A nanobody against a Pseudomonadota anti-sigma factor antagonist

The starting design is a nanobody that lies against a mostly helical face of its target, an anti-sigma factor antagonist from Pseudomonadota, using its CDR loops and some framework. Structures and outcomes here are all computed, with effects on binding inferred from modelled complexes rather than measured.

Target sequence: MTMEIQDADSVTVFTPIGRLDSNSSAGAEKQVAERIGAGAKRIVFDFSRLDYVSSAGLRVILMAAKQLRPLGGKLAICCMNAQIRDVFEMSGLLSLLVICDSRDAATSSVAG

Starting nanobody: EVQLVESGGGLVQAGGSLRLSCVASGIDISDQLMAWYRQPPGNERDWVATIIDYFTVEADSVKGRFTVSRDNAKNTLYLQMNSLEPEDTATYYCWDGEYKIWGQGTLVTVSS

Computed backbone of the complex, before any changes:
Amino acid sequence: MTMEIQDADSVTVFTPIGRLDSNSSAGAEKQVAERIGAGAKRIVFDFSRLDYVSSAGLRVILMAAKQLRPLGGKLAICCMNAQIRDVFEMSGLLSLLVICDSRDAATSSVAG
Amino acid sequence: EVQLVESGGGLVQAGGSLRLSCVASGIDISDQLMAWYRQPPGNERDWVATIIDYFTVEADSVKGRFTVSRDNAKNTLYLQMNSLEPEDTATYYCWDGEYKIWGQGTLVTVSS
Repeated sequence: MTMEIQDADSVTVFTPIGRLDSNSSAGAEKQVAERIGAGAKRIVFDFSRLDYVSSAGLRVILMAAKQLRPLGGKLAICCMNAQIRDVFEMSGLLSLLVICDSRDAATSSVAG
Repeated sequence: EVQLVESGGGLVQAGGSLRLSCVASGIDISDQLMAWYRQPPGNERDWVATIIDYFTVEADSVKGRFTVSRDNAKNTLYLQMNSLEPEDTATYYCWDGEYKIWGQGTLVTVSS
């Protein structure tokens, strides 16, 4: 699994590609934690190229949210496919996280 | 056969405590996405709390009063419910997000 990282206008966008599962999540978690530790406070996860997320993958998102909370940071997720959205809905996470239909909307939500 | 079986429900006075258990068989729930839901009489099933690996999150209505936990050695999910209110009266269900299965539920009745 590859994860692209892009910075624009104080927003850091993580774009995981393929599967965020037990094999790939430790690496992704480390990259996200390092960026937040280095000062990134406005985070977007762009799921447009993500096919699958496991419990380990959801942990990456939740750890980022928890790390950002004491820093006053913001996090949004965009572009979920239907299967991933169902997992977030059934786990109660849709109501707890900022979920957007597009990267532009997600970027705007965390920039304010 | 894959099953989730909840137990520990019952009648309790307001201000009291209960601990619910959800024992899994036929699957290993270690580190997996699991959740508790509840269905008040005559209402829809509402999300209560979620656990992923060791991370937990609770619905605002129960935050600070309910704690979700898991004992991997016993393949069991728990919900510790403190400071119970009549509004907590419901059938409580556990849910596994990897296999997308529900338990049969355990009834909690909180009297004033």

Numbering runs sequentially along each chain. The binder's CDR2 covers the target helix bearing Leu58, Arg59, Met63 and Lys66, with binder Asp53 salt-bridged to Arg59. Binder Tyr37, Trp47 and Thr50 hydrogen-bond to the backbone of target Met90 and Ser91, while binder Trp95 and Trp102 rest on Met90. CDR1 and CDR3 meet at target Ser55. Each mutant is compared with the reference, the best design so far, initially this one.

The first mutant combines Y54S and F55Y in CDR2, and predicted binding is about the same. Binder Tyr54 only grazes target Arg59 and Met63, so serine, which makes no lasting contact, gives up little. Binder Tyr55 lies against target Arg59, Met63 and Lys66 just as phenylalanine does. The reference is unchanged.

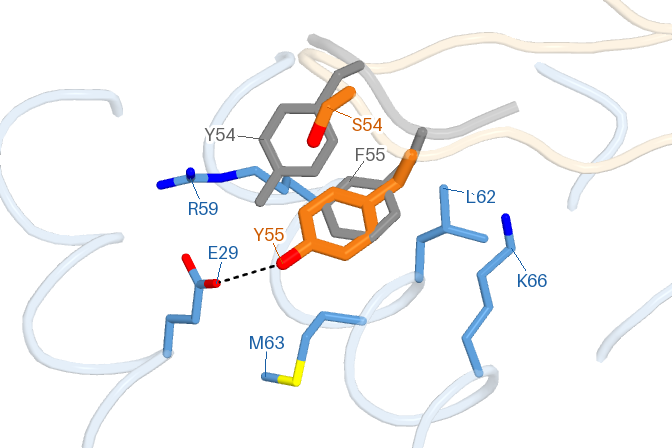
Y54S and F55Y near target Arg59, Met63 and Lys66, with old side chains gray, new ones orange and target residues blue. Throughout, dashed lines are the polar contacts of just the one model drawn; the text goes by what most predictions agree on, which may be fewer bonds.

E98D, in CDR3, is computed to be roughly neutral and is not kept. The glutamate hydrogen-bonds to both the side chain and backbone of target Ser55. The shorter aspartate holds only the side chain, which apparently suffices.

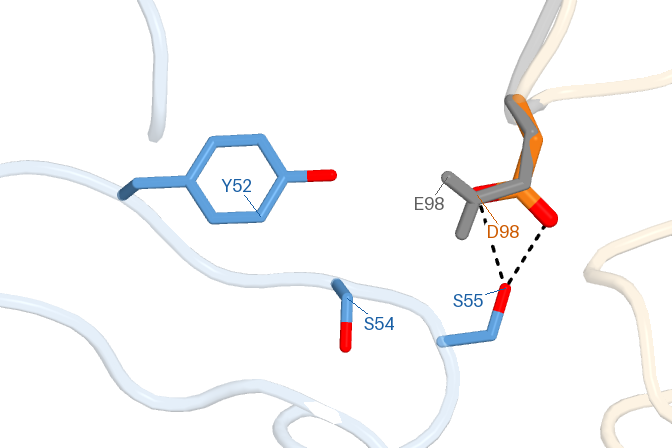
E98D beside target Tyr52, Ser54 and Ser55.

T50I with F55L, both in CDR2, is strongly disfavored by the calculation. No reliable complex emerges, so only the old contacts can guide us. Isoleucine lacks the hydroxyl that binder Thr50 offers the backbone of target Ser91, and leucine replaces the ring lying on the target helix. Either could be responsible.

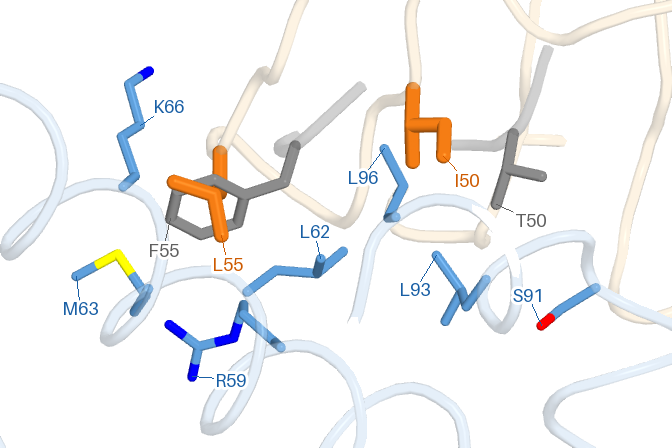
T50I and F55L with target Arg59, Met63, Lys66 and Ser91.

With Q32N in CDR1 and T50N, predicted binding is much weaker, and the binder's placement is uncertain. Binder Gln32 hardly reaches target Ser55, so suspicion falls on Thr50. Asparagine can hydrogen-bond too, but perhaps not with the geometry target Ser91 requires.

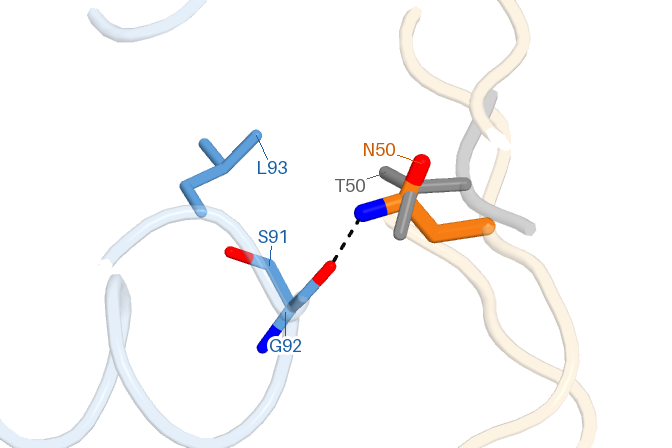
T50N near target Ser91, Gly92 and Leu93.

On its own, the CDR2 mutation I52W is computed to be very unfavorable. Binder Ile52 nestles among target Ser55, Leu58, Arg59 and Leu62. The mutant has no dependable pose, and I infer that an indole is too bulky for that space.

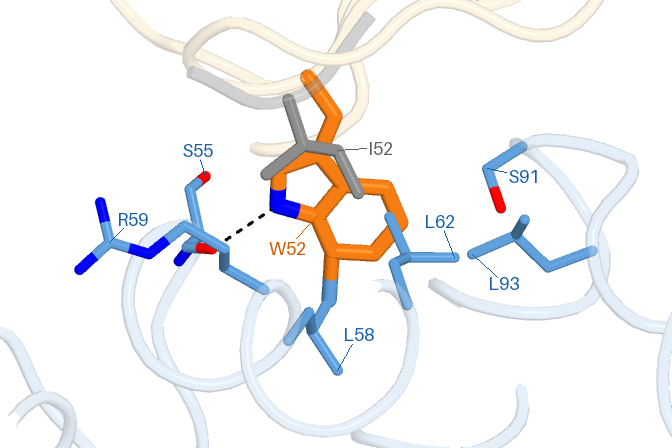
I52W among target Ser55, Leu58, Arg59 and Leu62.

Combining I52E with W95F and E98M in CDR3 makes predicted binding far weaker, with no convincing docking. A charge replaces the isoleucine beside target Leu58 and Leu62, the ring on target Met90 shrinks, and methionine cannot reproduce the glutamate's bonding to target Ser55. These possible costs cannot be separated.

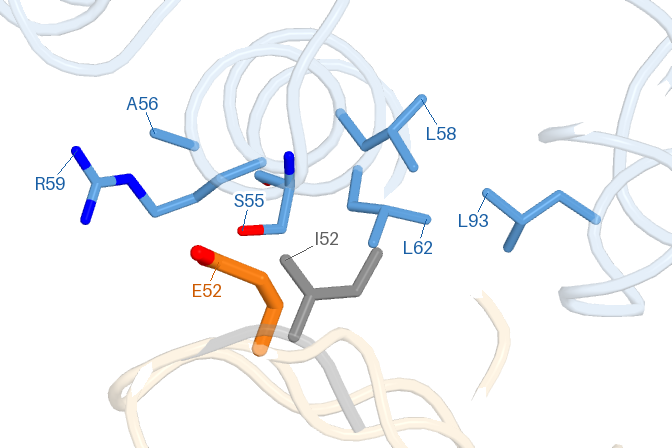
I52E with target Leu58, Arg59 and Leu62.

D31E in CDR1 together with Y54E is favored by the calculation and becomes the reference. Binder residue 31 only brushes target Ser55 before and after, whereas binder Glu54 trades the tyrosine's glancing contact for a salt bridge with target Lys66. That pairing is the likelier cause, although the mutations arrive together.

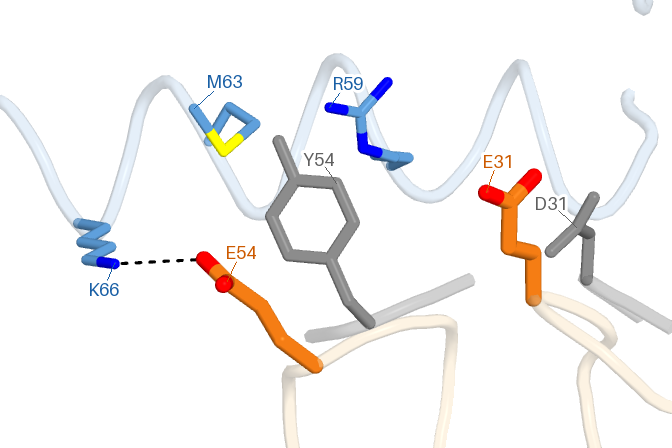
D31E and Y54E with target Arg59, Met63 and Lys66.

The next mutant carries Q32D, T50V and F55L, and predicted binding is much weaker. The model cannot place it reliably. Valine has threonine's shape but no hydroxyl for target Ser91, which again points to binder Thr50. However, the ring of binder Phe55, now on target Leu62, Met63 and Lys66, is also gone, and CDR1 has an extra charge.

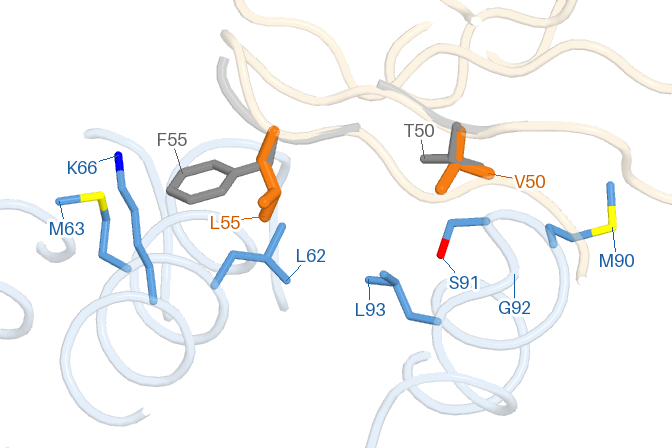
T50V and F55L, laid onto the earlier design's pose, near target Leu62, Met63, Lys66 and Ser91.

E54K with F55D is computed to be unfavorable. Binder Lys54 loses the salt bridge to target Lys66, as expected of like charges. Binder Asp55 takes over that bridge but gives up phenylalanine's packing on target Leu62 and Met63, and across the interface binder Glu98 releases target Ser55. New framework contacts with target Glu89 and Leu96 evidently do not compensate.

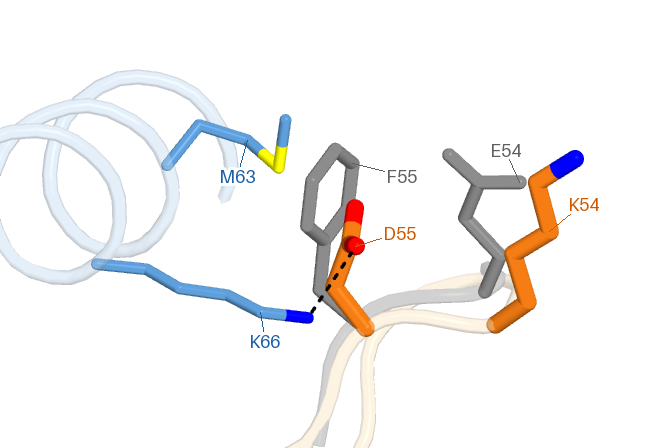
E54K and F55D near target Met63 and Lys66, with the old binder laid onto the new pose.

The calculation strongly disfavors L33K, a lone CDR1 mutation, and yields no trustworthy pose. Binder Leu33 hydrogen-bonds through its backbone to target Ser55 and sits against target Ser91. Lysine keeps that backbone, so the likely trouble is a long, charged side chain in a confined spot.

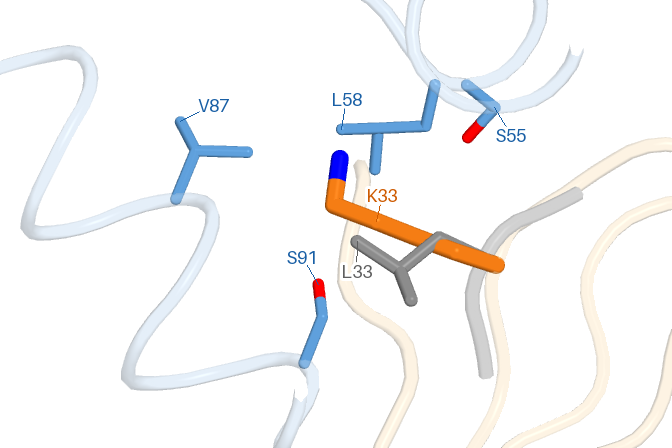
L33K among target Ser55, Leu58, Val87 and Ser91.

For T50D with F55L, predicted binding is far weaker and the arrangement unresolved. Aspartate cannot donate a hydrogen bond to the backbone of target Ser91 as threonine can, and may be hard to bury. Leucine again removes the binder's ring from target Leu62 and Met63, so the blame remains shared.

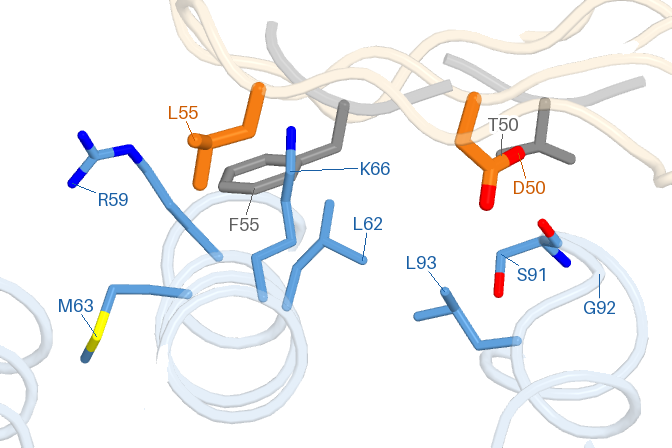
T50D and F55L with target Leu62, Met63, Lys66 and Ser91.

T50A, F55Y and E98R together are computed to be highly unfavorable, leaving no credible complex. Binder Tyr55 is tolerated in the first mutant, so the others look more suspect: alanine drops the hydrogen bond to target Ser91, and arginine reverses the charge facing target Ser55.

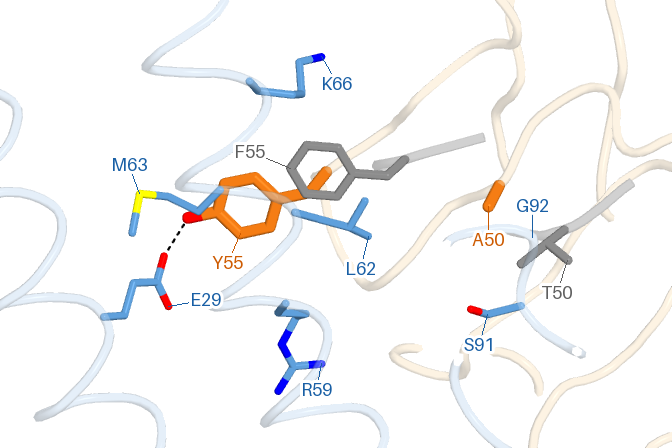
T50A and F55Y near target Leu62, Met63, Lys66 and Ser91.

With I52L alone, predicted binding is stronger, and this mutant becomes the reference. Isoleucine touches target Leu58 and Leu62 at this stage, and leucine only Leu58. But binder Glu31 gains a backbone hydrogen bond to target Arg59, and binder Leu33 settles against Leu58. Moving the branch point, at equal size and hydrophobicity, may let CDR1 seat better.

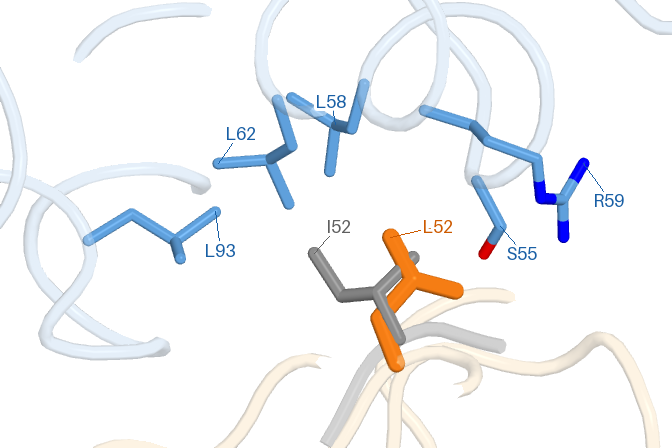
I52L among target Leu58, Arg59 and Leu62.

Q32V, E98D and K100R are jointly favored by the calculation, and all are carried forward. Binder Val32 stays marginal, and Asp98 bonds to the side chain and backbone of target Ser55 as the glutamate does. In CDR3, where lysine only skims target Val87, Arg100 packs against it and hydrogen-bonds to the backbone of target Val53. Since E98D alone is neutral earlier, the arginine is the most plausible contributor.

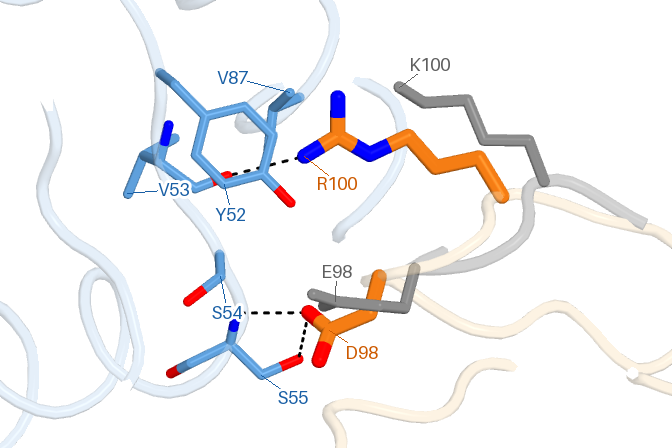
E98D and K100R with target Val53, Ser55 and Val87.

G97N, in CDR3, is computed to be favorable and joins the reference. Glycine scarcely meets target Ser55, while asparagine supplies an amide that hydrogen-bonds to it. Binder Arg100 also leaves target Val53 and Val87 for a salt bridge with target Asp86, so some benefit may be indirect.

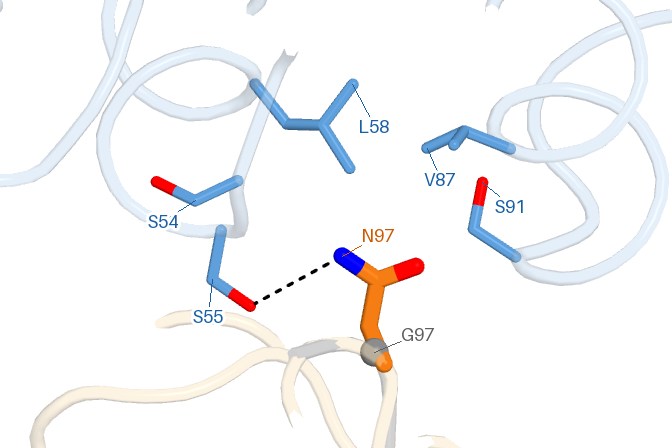
G97N near target Ser55, Val87 and Ser91.

Predicted binding is essentially unchanged by D28T in CDR1. Neither side chain holds on to the target, and the small packing shifts elsewhere, around target Met63, Ser91 and Leu93, seem to matter little. The reference keeps Asp28.

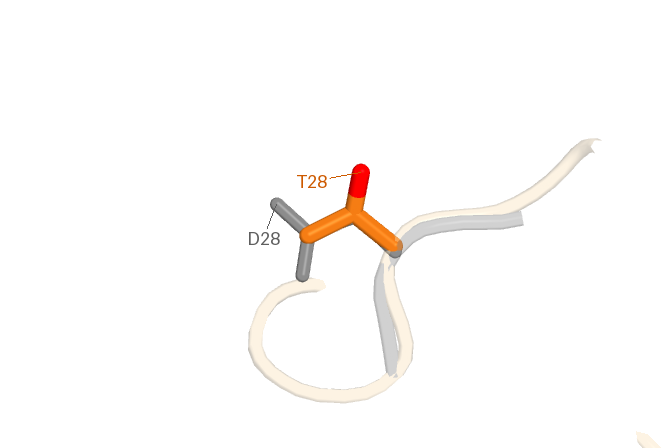
D28T, with no target residue close enough to be drawn.

The mutant with F55G, N97Y and D98S is heavily disfavored by the calculation and finds no reliable position. Glycine removes the ring that now covers target Leu62, Leu93 and Leu96, while the CDR3 mutations replace the amide and carboxylate that hold target Ser55. Hydrophobic and polar anchors are probably disturbed together.

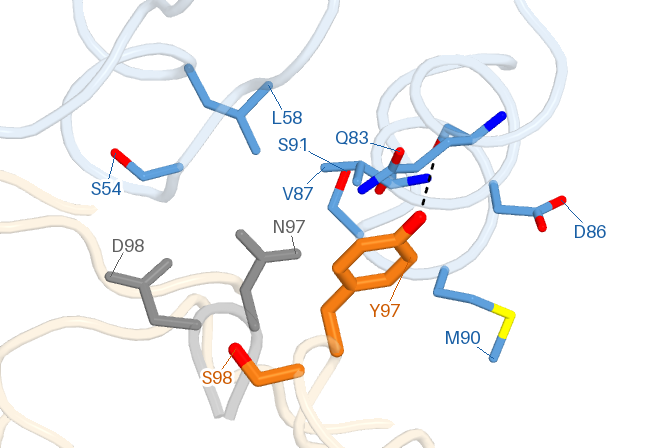
N97Y and D98S near target Ser54, Asp86, Val87 and Ser91.

V57F and E58Y in CDR2, with Y99R in CDR3, give stronger predicted binding and a new reference. Binder Val57 reaches only target Leu96, but phenylalanine spans Leu62, Leu93 and Leu96. Binder Phe55 shifts from Leu93 toward target Met63 and Lys66, and binder Asn97 turns from target Ser55 to the backbone of target Val87. Binder positions 58 and 99 make no lasting contact before or after, so covering the leucine patch is the natural explanation, though V57F is not tested alone.

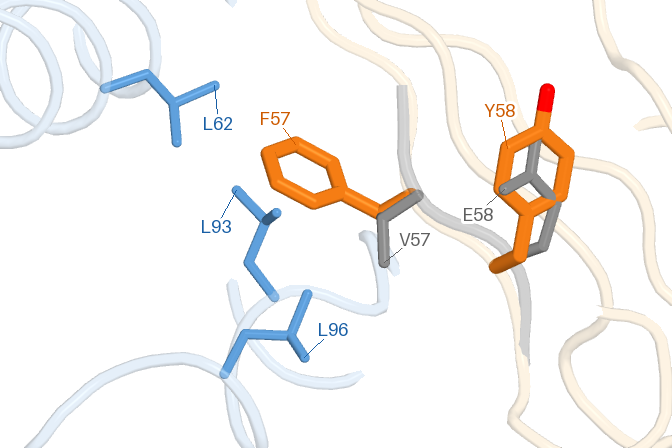
V57F and E58Y with target Leu62, Leu93 and Leu96.

That mutant is the best of the run, with a confidently modelled interface and much stronger predicted binding than the start. It carries D31E, Q32V, I52L, Y54E, V57F, E58Y, G97N, E98D, Y99R and K100R.

Final nanobody: EVQLVESGGGLVQAGGSLRLSCVASGIDISEVLMAWYRQPPGNERDWVATILDEFTFYADSVKGRFTVSRDNAKNTLYLQMNSLEPEDTATYYCWDNDRRIWGQGTLVTVSS

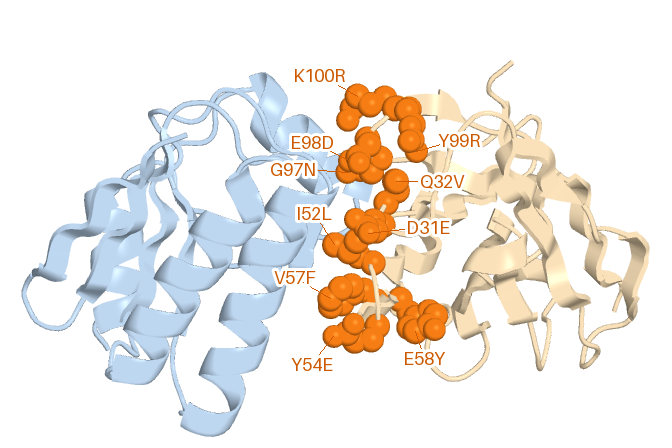
The final complex, with the target pale blue, the binder pale orange and side chains that differ from the start as orange spheres.

For this target, the predictions favor hydrophobic coverage bordered by matched polar groups. On the binder, that means leucine at 52 against target Leu58, aromatic rings at 55 and 57 over target Leu62, Met63, Leu93 and Leu96, and Leu33 beside target Ser91. The best design also retains Tyr37, Trp47, Trp95 and Trp102 around target Met90 and Gly92. At the edges, the models favor acids at binder 53 and 54 facing target Arg59 and Lys66, arginine at 100 facing target Asp86, an acid at 98 for target Ser55, and asparagine at 97 for the backbone of target Val87 and Ser91.

The calculations argue most directly against a bulky residue at binder 52 and lysine at 33. Binder Thr50 is worth keeping, since every mutant replacing it is strongly disfavored, although each carries other mutations. With the same caveat, the predictions discourage charge at binder 52, a basic residue at 54 or 98, and loss of the ring at 55.